The target was a STAS/SEC14 domain-containing protein from Thermonema.

Target sequence: MEKLAENRFMEMWYDYPNETIHFLYKPGVTAEMTDEDFKENLNLYADWAERLQAKRLFVDNRHMQFTISPELQKWVATDIYTRINTIEEIAILLSSDVFAEVATEQALEEIIQVKHLIRVHYFDNKEEAFAWLQGSNSTSAP

Starting minibinder sequence: LPFAYYQLAKDPEYRRALGPDFAEYLPEGRGEPLRALRRVMDEAVERGEPAEEFAARARRELRELRRRVAERRAAAQ

Backbone model:
């Protein structure tokens, strides 16, 4: 995979064969994120998703401890996902922080209201998430 | 209530009442446990439920849900 971006809180990588962005939250630091940090991260994601015409997103939320506010959830749907037209599937590795997970689920519900065809699934292990994304990536019709 | 989780998340008493062992009750797999937890949070705000009562009810609800999931998996085999 090729690294697209990195800052204090996250790494972003691209899997070219599968047209999948990997967004990985870093351990031990995400509780310190601000709303501005979250917006910066999402703008970087949107910029790369547009540039690469990415089809899939994998999010490693296992270390996510930032609780997305209701206002930010709406901002993601209206300001980020209105820019992105190519994402078809989103796979989320669940965080152990229950407030972060509830917030993430609510944010994705807002996104689906804007982008009805995006499929979202949650996983507790990486292998299942990748198997699901690869199964969805099958584009060959016999 | 889209704001209930955020009201509780900002209050240190609610985070502390869940405690370090709450992870034992967290969902394995998919979205059903998250929806149940979201409902418990909505109810806690609507009722003005104290942090200790919220945490006890959340543990009870998730334990019961985990038991039902286990029973469904066993019956499907």
């Amino acid at each position: 995979m090729e690294k697209l971006a990195e800052n204090r809180f996250m790494e972003m990588w691209y899997d070219y064969p599968n047209e999948t962005i990997h967004f990985l939250y870093k351990p031990g630091v995400t509780a310190e994120m601000t709303d501005e940090d979250f917006k910066e991260n999402l703008n970087l994601y949107a910029d790369w998703a547009e540039r690469l015409q990415a089809k899939r997103l994998f999010v490693d939320n296992r270390h996510m401890q930032f609780t997305i506010s209701p206002e930010l959830q709406k901002w993601v749907a209206t300001d980020i996902y209105t820019r992105i037209n190519t994402i078809e599937e989103i796979a989320i590795l669940l965080s152990s922080d229950v407030f972060a997970e509830v917030a993430t689920e609510q944010a994705l519900e807002e996104i689906i209201q804007v982008k009805h065809l995006i499929r979202v699934h949650y996983f507790d292990n990486k292998e299942e998430a990748f198997a699901w994304l690869q199964g969805s990536n099958s584009t060959s019709a016999p | 209530l889209p704001f209930a989780y955020y009201q509780l998340a900002k209050d240190p008493e609610y985070r502390r009442a869940l405690g370090p062992d709450f992870a034992e009750y967290l969902p394995e797999g998919r979205g059903e446990p998250l929806r149940a937890l979201r409902r418990v949070m909505d109810e806690a705000v609507e009722r003005g439920e104290p942090a200790e009562e919220f945490a006890a009810r959340a543990r009870r609800e998730l334990r019961e849900l985990r038991r039902r999931v286990a029973e469904r998996r066993a019956a499907a085999q």

Binding was never measured; all structures and outcomes described here are computational predictions.

## Round 1: L18A

L18A shortened a leucine in binder helix 2 that rested against target F99. In its presence, predicted binding was greatly diminished, and the starting design remained the parent sequence. The variant could not be placed reliably on the target. Alanine was probably too small to cover the aromatic ring of F99 or to support the binder's own packing around it.

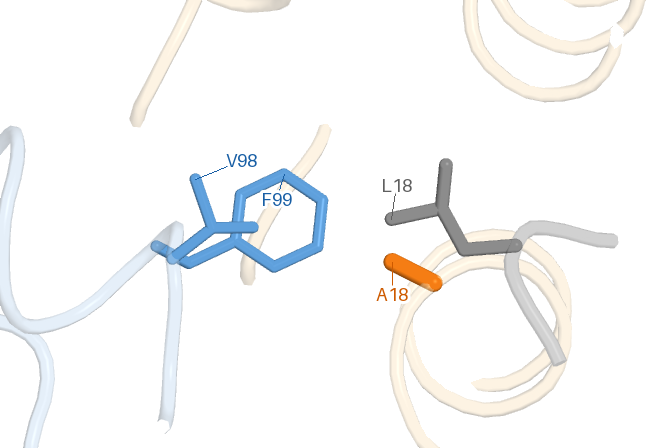
Binder replacement L18A near target V98 and F99, with the old side chain in gray, the new one in orange and target residues in blue. Throughout, dashed lines are the polar contacts of just the one model drawn; some don't hold up in repeat predictions, and the text doesn't count them.

## Round 2: A9V+G29N+M41L

Binder A9 in helix 1 touched target F99, loop residue G29 grazed target Y122 and D124, and M41 in helix 3 lay against target F99 and V102. With A9V+G29N+M41L in place, the binder was predicted to fall far short of the parent sequence, which was retained. No dependable complex emerged. Branched side chains may have fitted poorly around F99, or the loop may have needed glycine's flexibility, but these effects could not be separated.

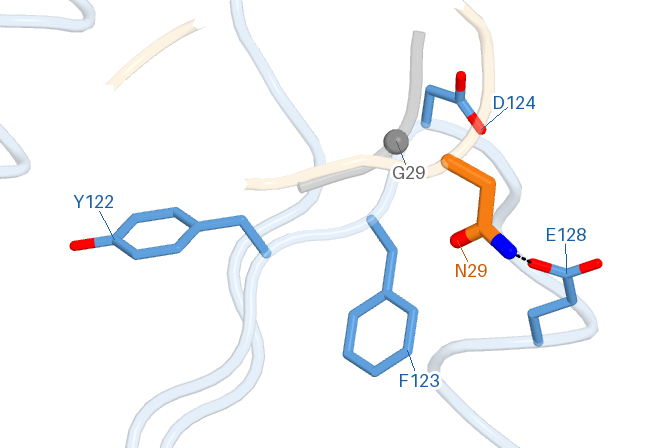
Binder replacement G29N beside target Y122, F123, D124 and E128.

## Round 3: Y5A+L8I+A9T

All three replacements fell in binder helix 1. Y5 contacted target T67, P70, V102, A103 and Q106 and hydrogen-bonded to Q73 and the I68 backbone, while binder L8 and A9 met target F99. Modelled binding became much worse, and the set was discarded. The binder's position was uncertain. Removal of the extensively engaged tyrosine was a plausible cause, although branching close to the backbone at positions 8 and 9 could also have strained the helix.

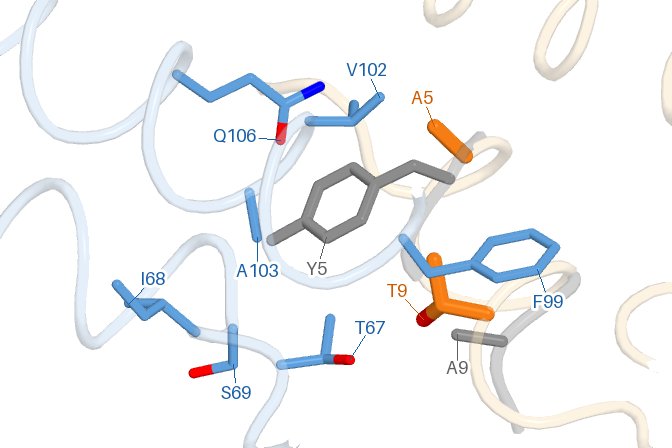
Binder replacements Y5A and A9T among target T67, I68, F99, V102 and Q106.

## Round 4: A9S+E28P+L37I

Binder A9 sat against target F99, loop residue E28 brushed target D124, and L37 in helix 3 contacted target V98 and V102. According to the prediction, A9S+E28P+L37I made the binder better at holding the target, and this variant became the parent sequence.

S9 kept the F99 contact, P28 still only brushed D124, and I37 touched the two valines more lightly than leucine had. These contacts did not explain the gain. Proline may have stiffened the loop while removing a negative charge near D124, but no replacement was tested alone.

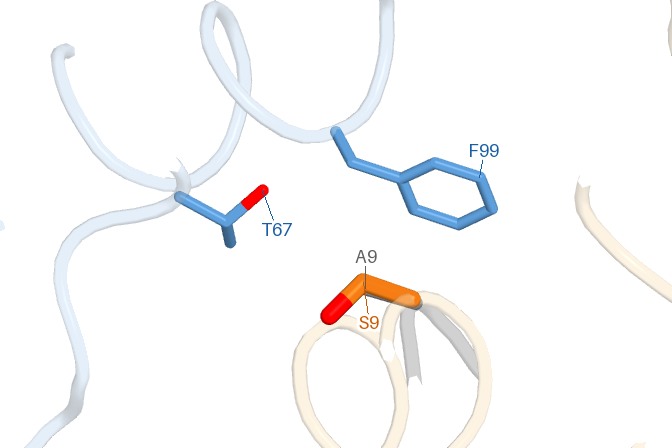
Binder replacement A9S next to target T67 and F99.

## Round 5: A23M

A23M lengthened a binder loop residue that touched target S96. In its presence, predicted binding appeared essentially unaffected, and the replacement was not carried forward. Methionine reached target D97 and V98 as well as S96. The added contact may have been offset by the cost of ordering a long, flexible side chain.

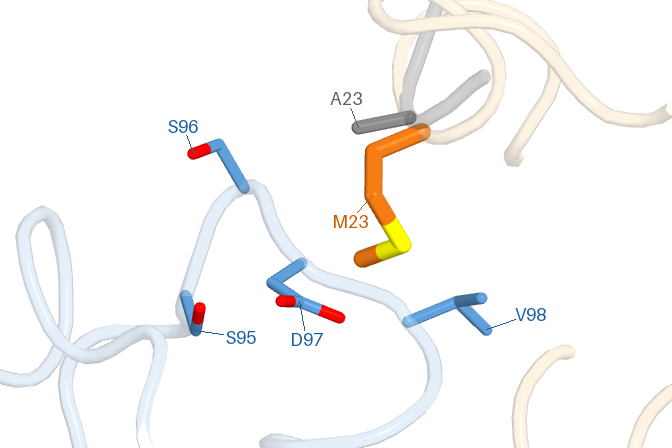
Binder replacement A23M alongside target S95, S96, D97 and V98.

## Round 6: R15F+R30K+I37L

Binder R15 in helix 2 formed a salt bridge with target D97, hydrogen-bonded to T67 and leaned on F99. Binder loop residue R30 contacted target L94 and paired with E101, while binder I37 skimmed target V98 and V102. With R15F+R30K+I37L in place, the binder was predicted to underperform the parent sequence by a wide margin, and the set was dropped.

No trustworthy binding arrangement was found. Since K30 preserved a positive charge and L37 restored the starting residue, loss of the polar contacts of R15 was the likeliest, though unproven, explanation.

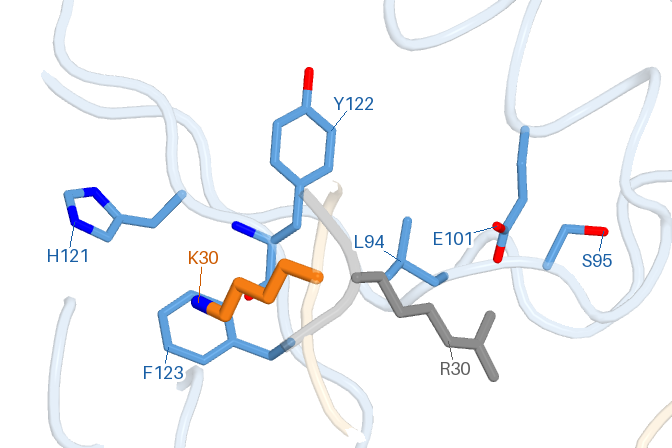
Binder replacement R30K near target L94, E101 and Y122, with the variant superimposed on the earlier design's pose.

## Round 7: L34K

L34K put a charge in binder helix 3, where leucine lay against target E101 and E105. Computed binding got much worse, so leucine stayed. Lysine kept contact with E105 but lost E101 and formed a salt bridge with neither. The site probably favored nonpolar packing along the carbon portions of the glutamates, so acidic neighbors alone were a poor guide to the side chain it needed.

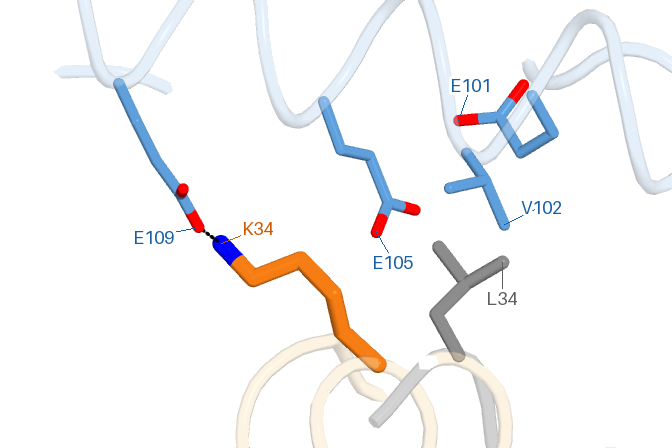
Binder replacement L34K facing target E101, V102, E105 and E109.

## Round 8: R30D

R30D reversed the charge of the binder loop residue that touched target L94 and formed a salt bridge with E101. According to the prediction, it improved the binder's hold on the target, and it joined the parent sequence.

D30 made only glancing contact with target strand residues V120, H121 and Y122. Elsewhere, however, binder P28 settled against target F123 and D124, and binder R35 gained a salt bridge with target E105. The benefit therefore seemed to come from a repositioning of neighboring residues that outweighed the lost arginine contacts.

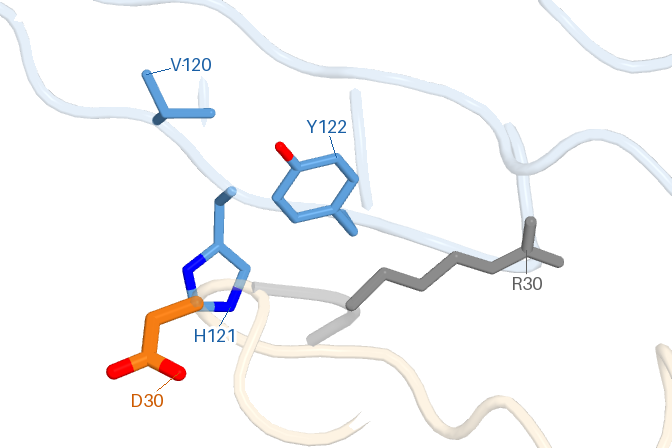
Binder replacement R30D beside target V120, H121 and Y122, with the old binder superimposed on the new pose.

## Round 9: M41A

M41A truncated the methionine in binder helix 3 that spanned target V98, F99 and V102. In its presence, predicted binding was diminished, and the parent sequence was kept. Alanine made no consistent contact with the target.

Binder Y5 also lost its contacts with target T67, I68 and P70. New contacts from binder F3 and Y5 to target Q106, and from binder L18 to target V98, apparently did not compensate. Methionine probably filled a space over the hydrophobic patch that helped set the binder's orientation.

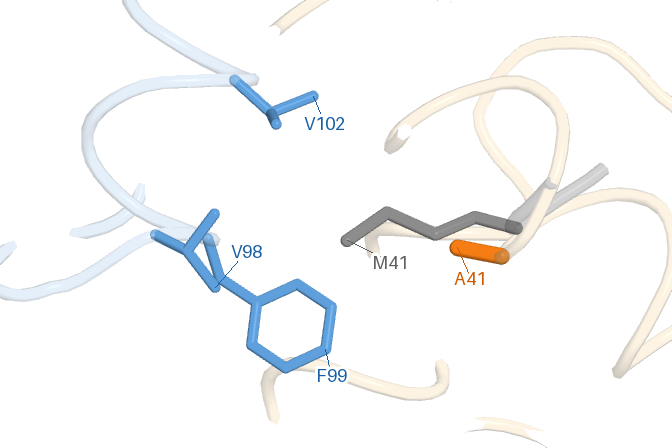
Binder replacement M41A over target V98, F99 and V102.

## Round 10: Y5L+R15M+L34F

Binder Y5 bridged the target surfaces around P70 and V102, with hydrogen bonds to Q73 and the I68 backbone. Binder R15 engaged target D97 and F99, and binder L34 by now touched target E101, V102, E105 and Y122. With Y5L+R15M+L34F in place, the modelled binder lagged far behind the parent sequence and was set aside.

Its placement was too uncertain to assign contacts. Leucine and methionine could not supply the original side-chain hydrogen bonds or salt bridge, and phenylalanine may have crowded its site; any of these could have contributed.

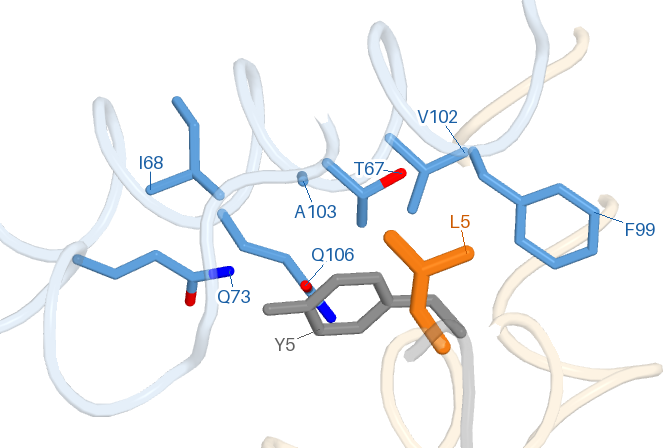
Binder replacement Y5L amid target T67, I68, Q73, V102 and Q106.

## Round 11: Y5F+Y6F+G29M

Binder Y5 hydrogen-bonded to target Q73 and the I68 backbone, and its helix neighbor Y6 rested on target T67, S69 and P70. Binder G29 shared a backbone-to-backbone hydrogen bond with target Y122. For Y5F+Y6F+G29M, predicted binding got far worse, and none of the replacements was kept.

Both phenylalanines preserved the ring contacts, but the hydrogen bonds at position 5 vanished, and M29 only grazed Y122. Binder R35 and R38 lost their salt bridges with target E105, and binder L34 lost target V102. Aromatic packing alone thus seemed insufficient, although the missing hydroxyls could not be distinguished from the altered loop as causes.

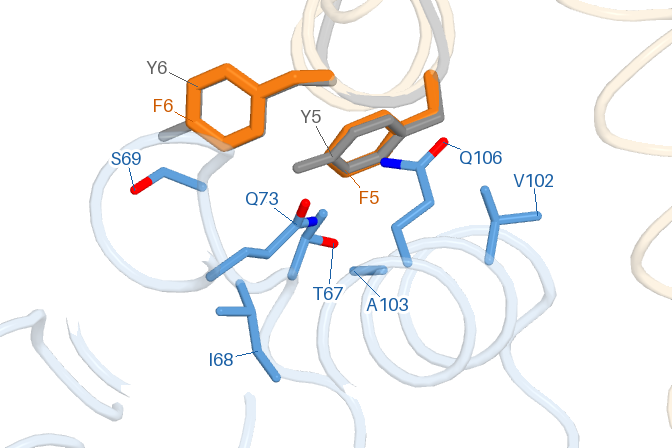
Binder replacements Y5F and Y6F near target T67, I68, S69, Q73 and Q106.

## Round 12: P28Y

P28Y replaced the binder loop proline that nestled against target F123 and D124. According to the prediction, it left the binder much worse at holding the target, and proline was retained. Despite its size, tyrosine lost both contacts and made only a marginal one with target Y122. Proline's compact, constrained ring probably held the loop in a shape suited to this surface.

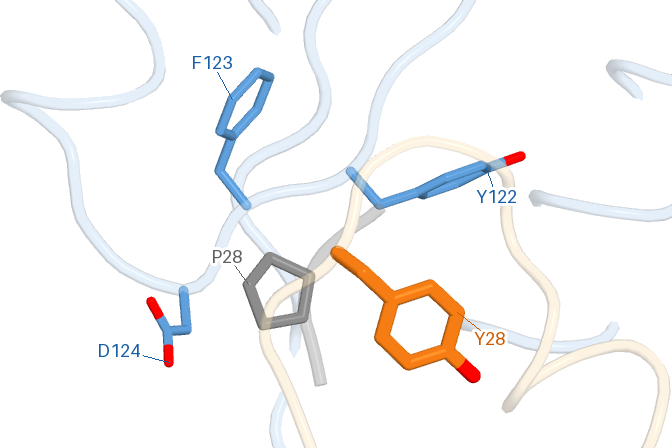
Binder replacement P28Y beside target Y122, F123 and D124.

## Round 13: R38K

Binder R38 in helix 3 contacted target V102 and Q106 and formed salt bridges with E105 and E109. In the presence of R38K, predicted binding was enhanced, and the variant became the parent sequence.

Lysine kept the packing but neither salt bridge. Binder R35 picked up a salt bridge with E109, and binder L26 gained contact with target V98 and E101. Meanwhile, binder Y5 lost target T67, P70 and the hydrogen bond to I68. The smaller side chain may have allowed a shift that favored the interface overall.

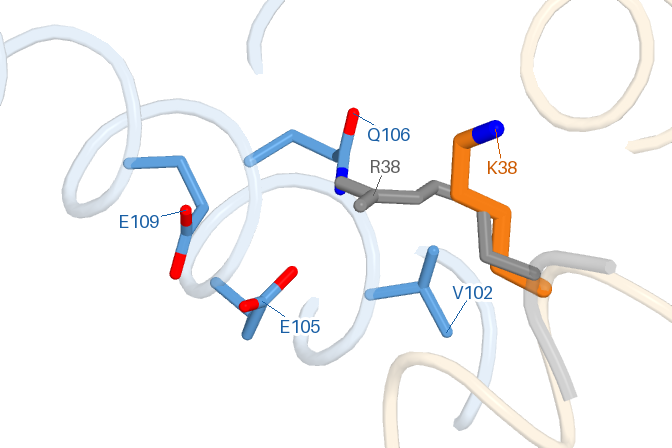
Binder replacement R38K opposite target V102, E105, Q106 and E109.

## Round 14: F22Q+L26H+L34F

Binder loop residues F22 and L26 both covered target V98, with L26 also reaching E101, while binder L34 met target E101, E105 and Y122. With F22Q+L26H+L34F in place, the binder was expected to bind far less well than the parent sequence, which stood unchanged. The prediction did not settle on a credible complex. More polar side chains probably suited V98 poorly. L34F had also appeared in round 10, but its own effect was isolated in neither case.

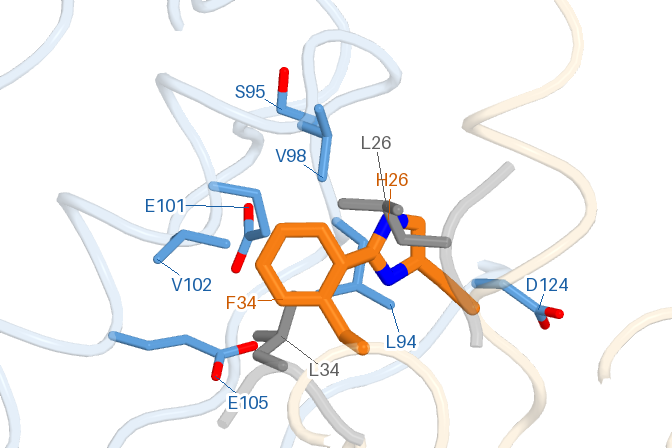
Binder replacements L34F and L26H near target L94, V98, E101, V102 and E105.

## Round 15: F22H+P28Y+I37A

Binder F22 lay on target V98, binder P28 adjoined target F123 and D124, and binder I37 lightly touched target V98 and V102. For this combination, computed binding got much worse, and the variant was rejected.

H22 left V98 for target D97 and a hydrogen bond to the S96 backbone. Y28 engaged D124 through packing and a backbone hydrogen bond, and A37 contacted V98. Losses elsewhere included the hydrogen bond between binder G29 and target Y122. The result was consistent with the harm predicted for P28Y alone, though the other replacements may have added to it.

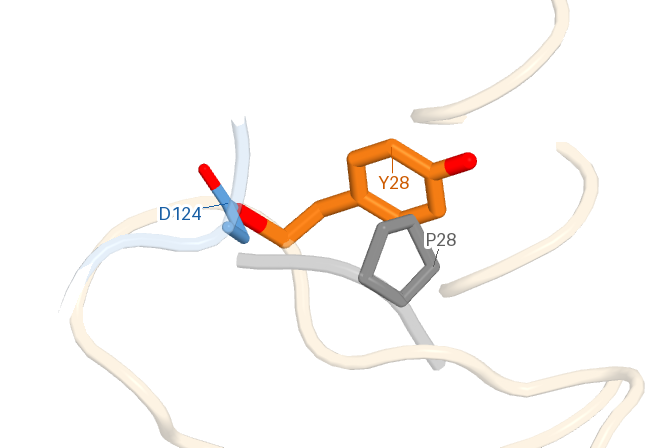
Binder replacement P28Y next to target D124, with the old binder superimposed on the new pose.

## Round 16: F3Y+L18K+K38D

Binder F3, in the N-terminal loop, touched target P70, while binder L18 met target F99 and binder K38 met target V102 and Q106. According to the prediction, F3Y+L18K+K38D greatly weakened the binder's hold, and the set was not adopted. No reliable bound structure was obtained. A charge beside hydrophobic F99 was probably unfavorable, and D38 may have been repelled by target E105 and E109.

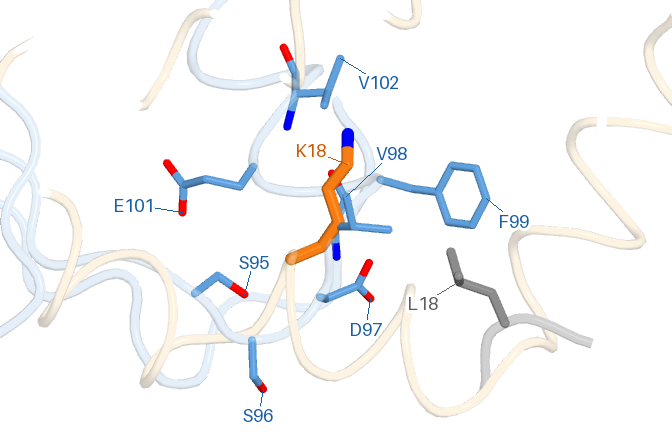
Binder replacement L18K near target D97, V98 and F99, with the variant superimposed on the earlier design's pose.

## Final design and target preferences

The best design came from round 13 and carried A9S+E28P+R30D+L37I+R38K. It was predicted to bind far better than the starting design, and its interface was modelled with confidence.

Final sequence: LPFAYYQLSKDPEYRRALGPDFAEYLPPGDGEPLRAIKRVMDEAVERGEPAEEFAARARRELRELRRRVAERRAAAQ

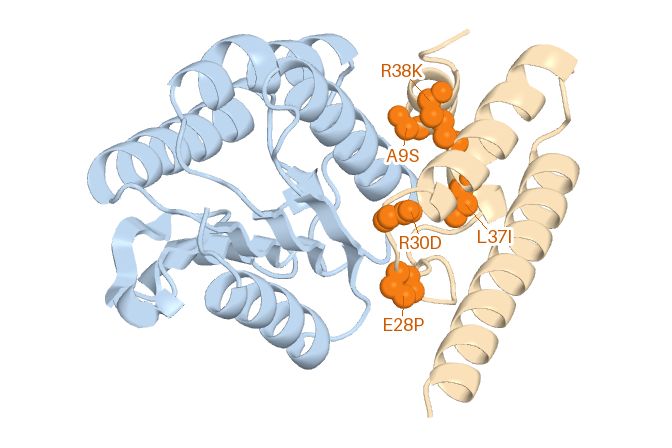
The final complex, with the target in pale blue, the binder in pale orange and side chains that differ from the start as orange spheres.

The predictions favored hydrophobic cover over target V98, F99 and V102, supplied by binder L8, L18, F22, L26, M41 and F54, with a small residue at position 9. Single replacements supported large nonpolar side chains at binder positions 18 and 41, and leucine over lysine at 34. Binder F3 and Y6 placed aromatic rings against target P70. Binder Y5 hydrogen-bonded to target Q73 and binder R15 paired with target D97, although both were changed only in combinations.

Along target Y122 to D124, the favored binder loop had proline at 28, glycine making a backbone hydrogen bond at 29, and aspartate rather than arginine at 30. Near target E105 and E109, the preferred arrangement had binder R35 forming the salt bridges and lysine at 38. Binder R66 and R73 also paired with target D124, and R73 with E128, but neither was varied.

The predictions argued against trimming binder position 18 or 41 to alanine, or placing lysine at 34 or tyrosine at 28. Less directly, they disfavored polar replacements for the large side chains covering target V98 and F99, and removal of the polar groups of binder Y5 and R15.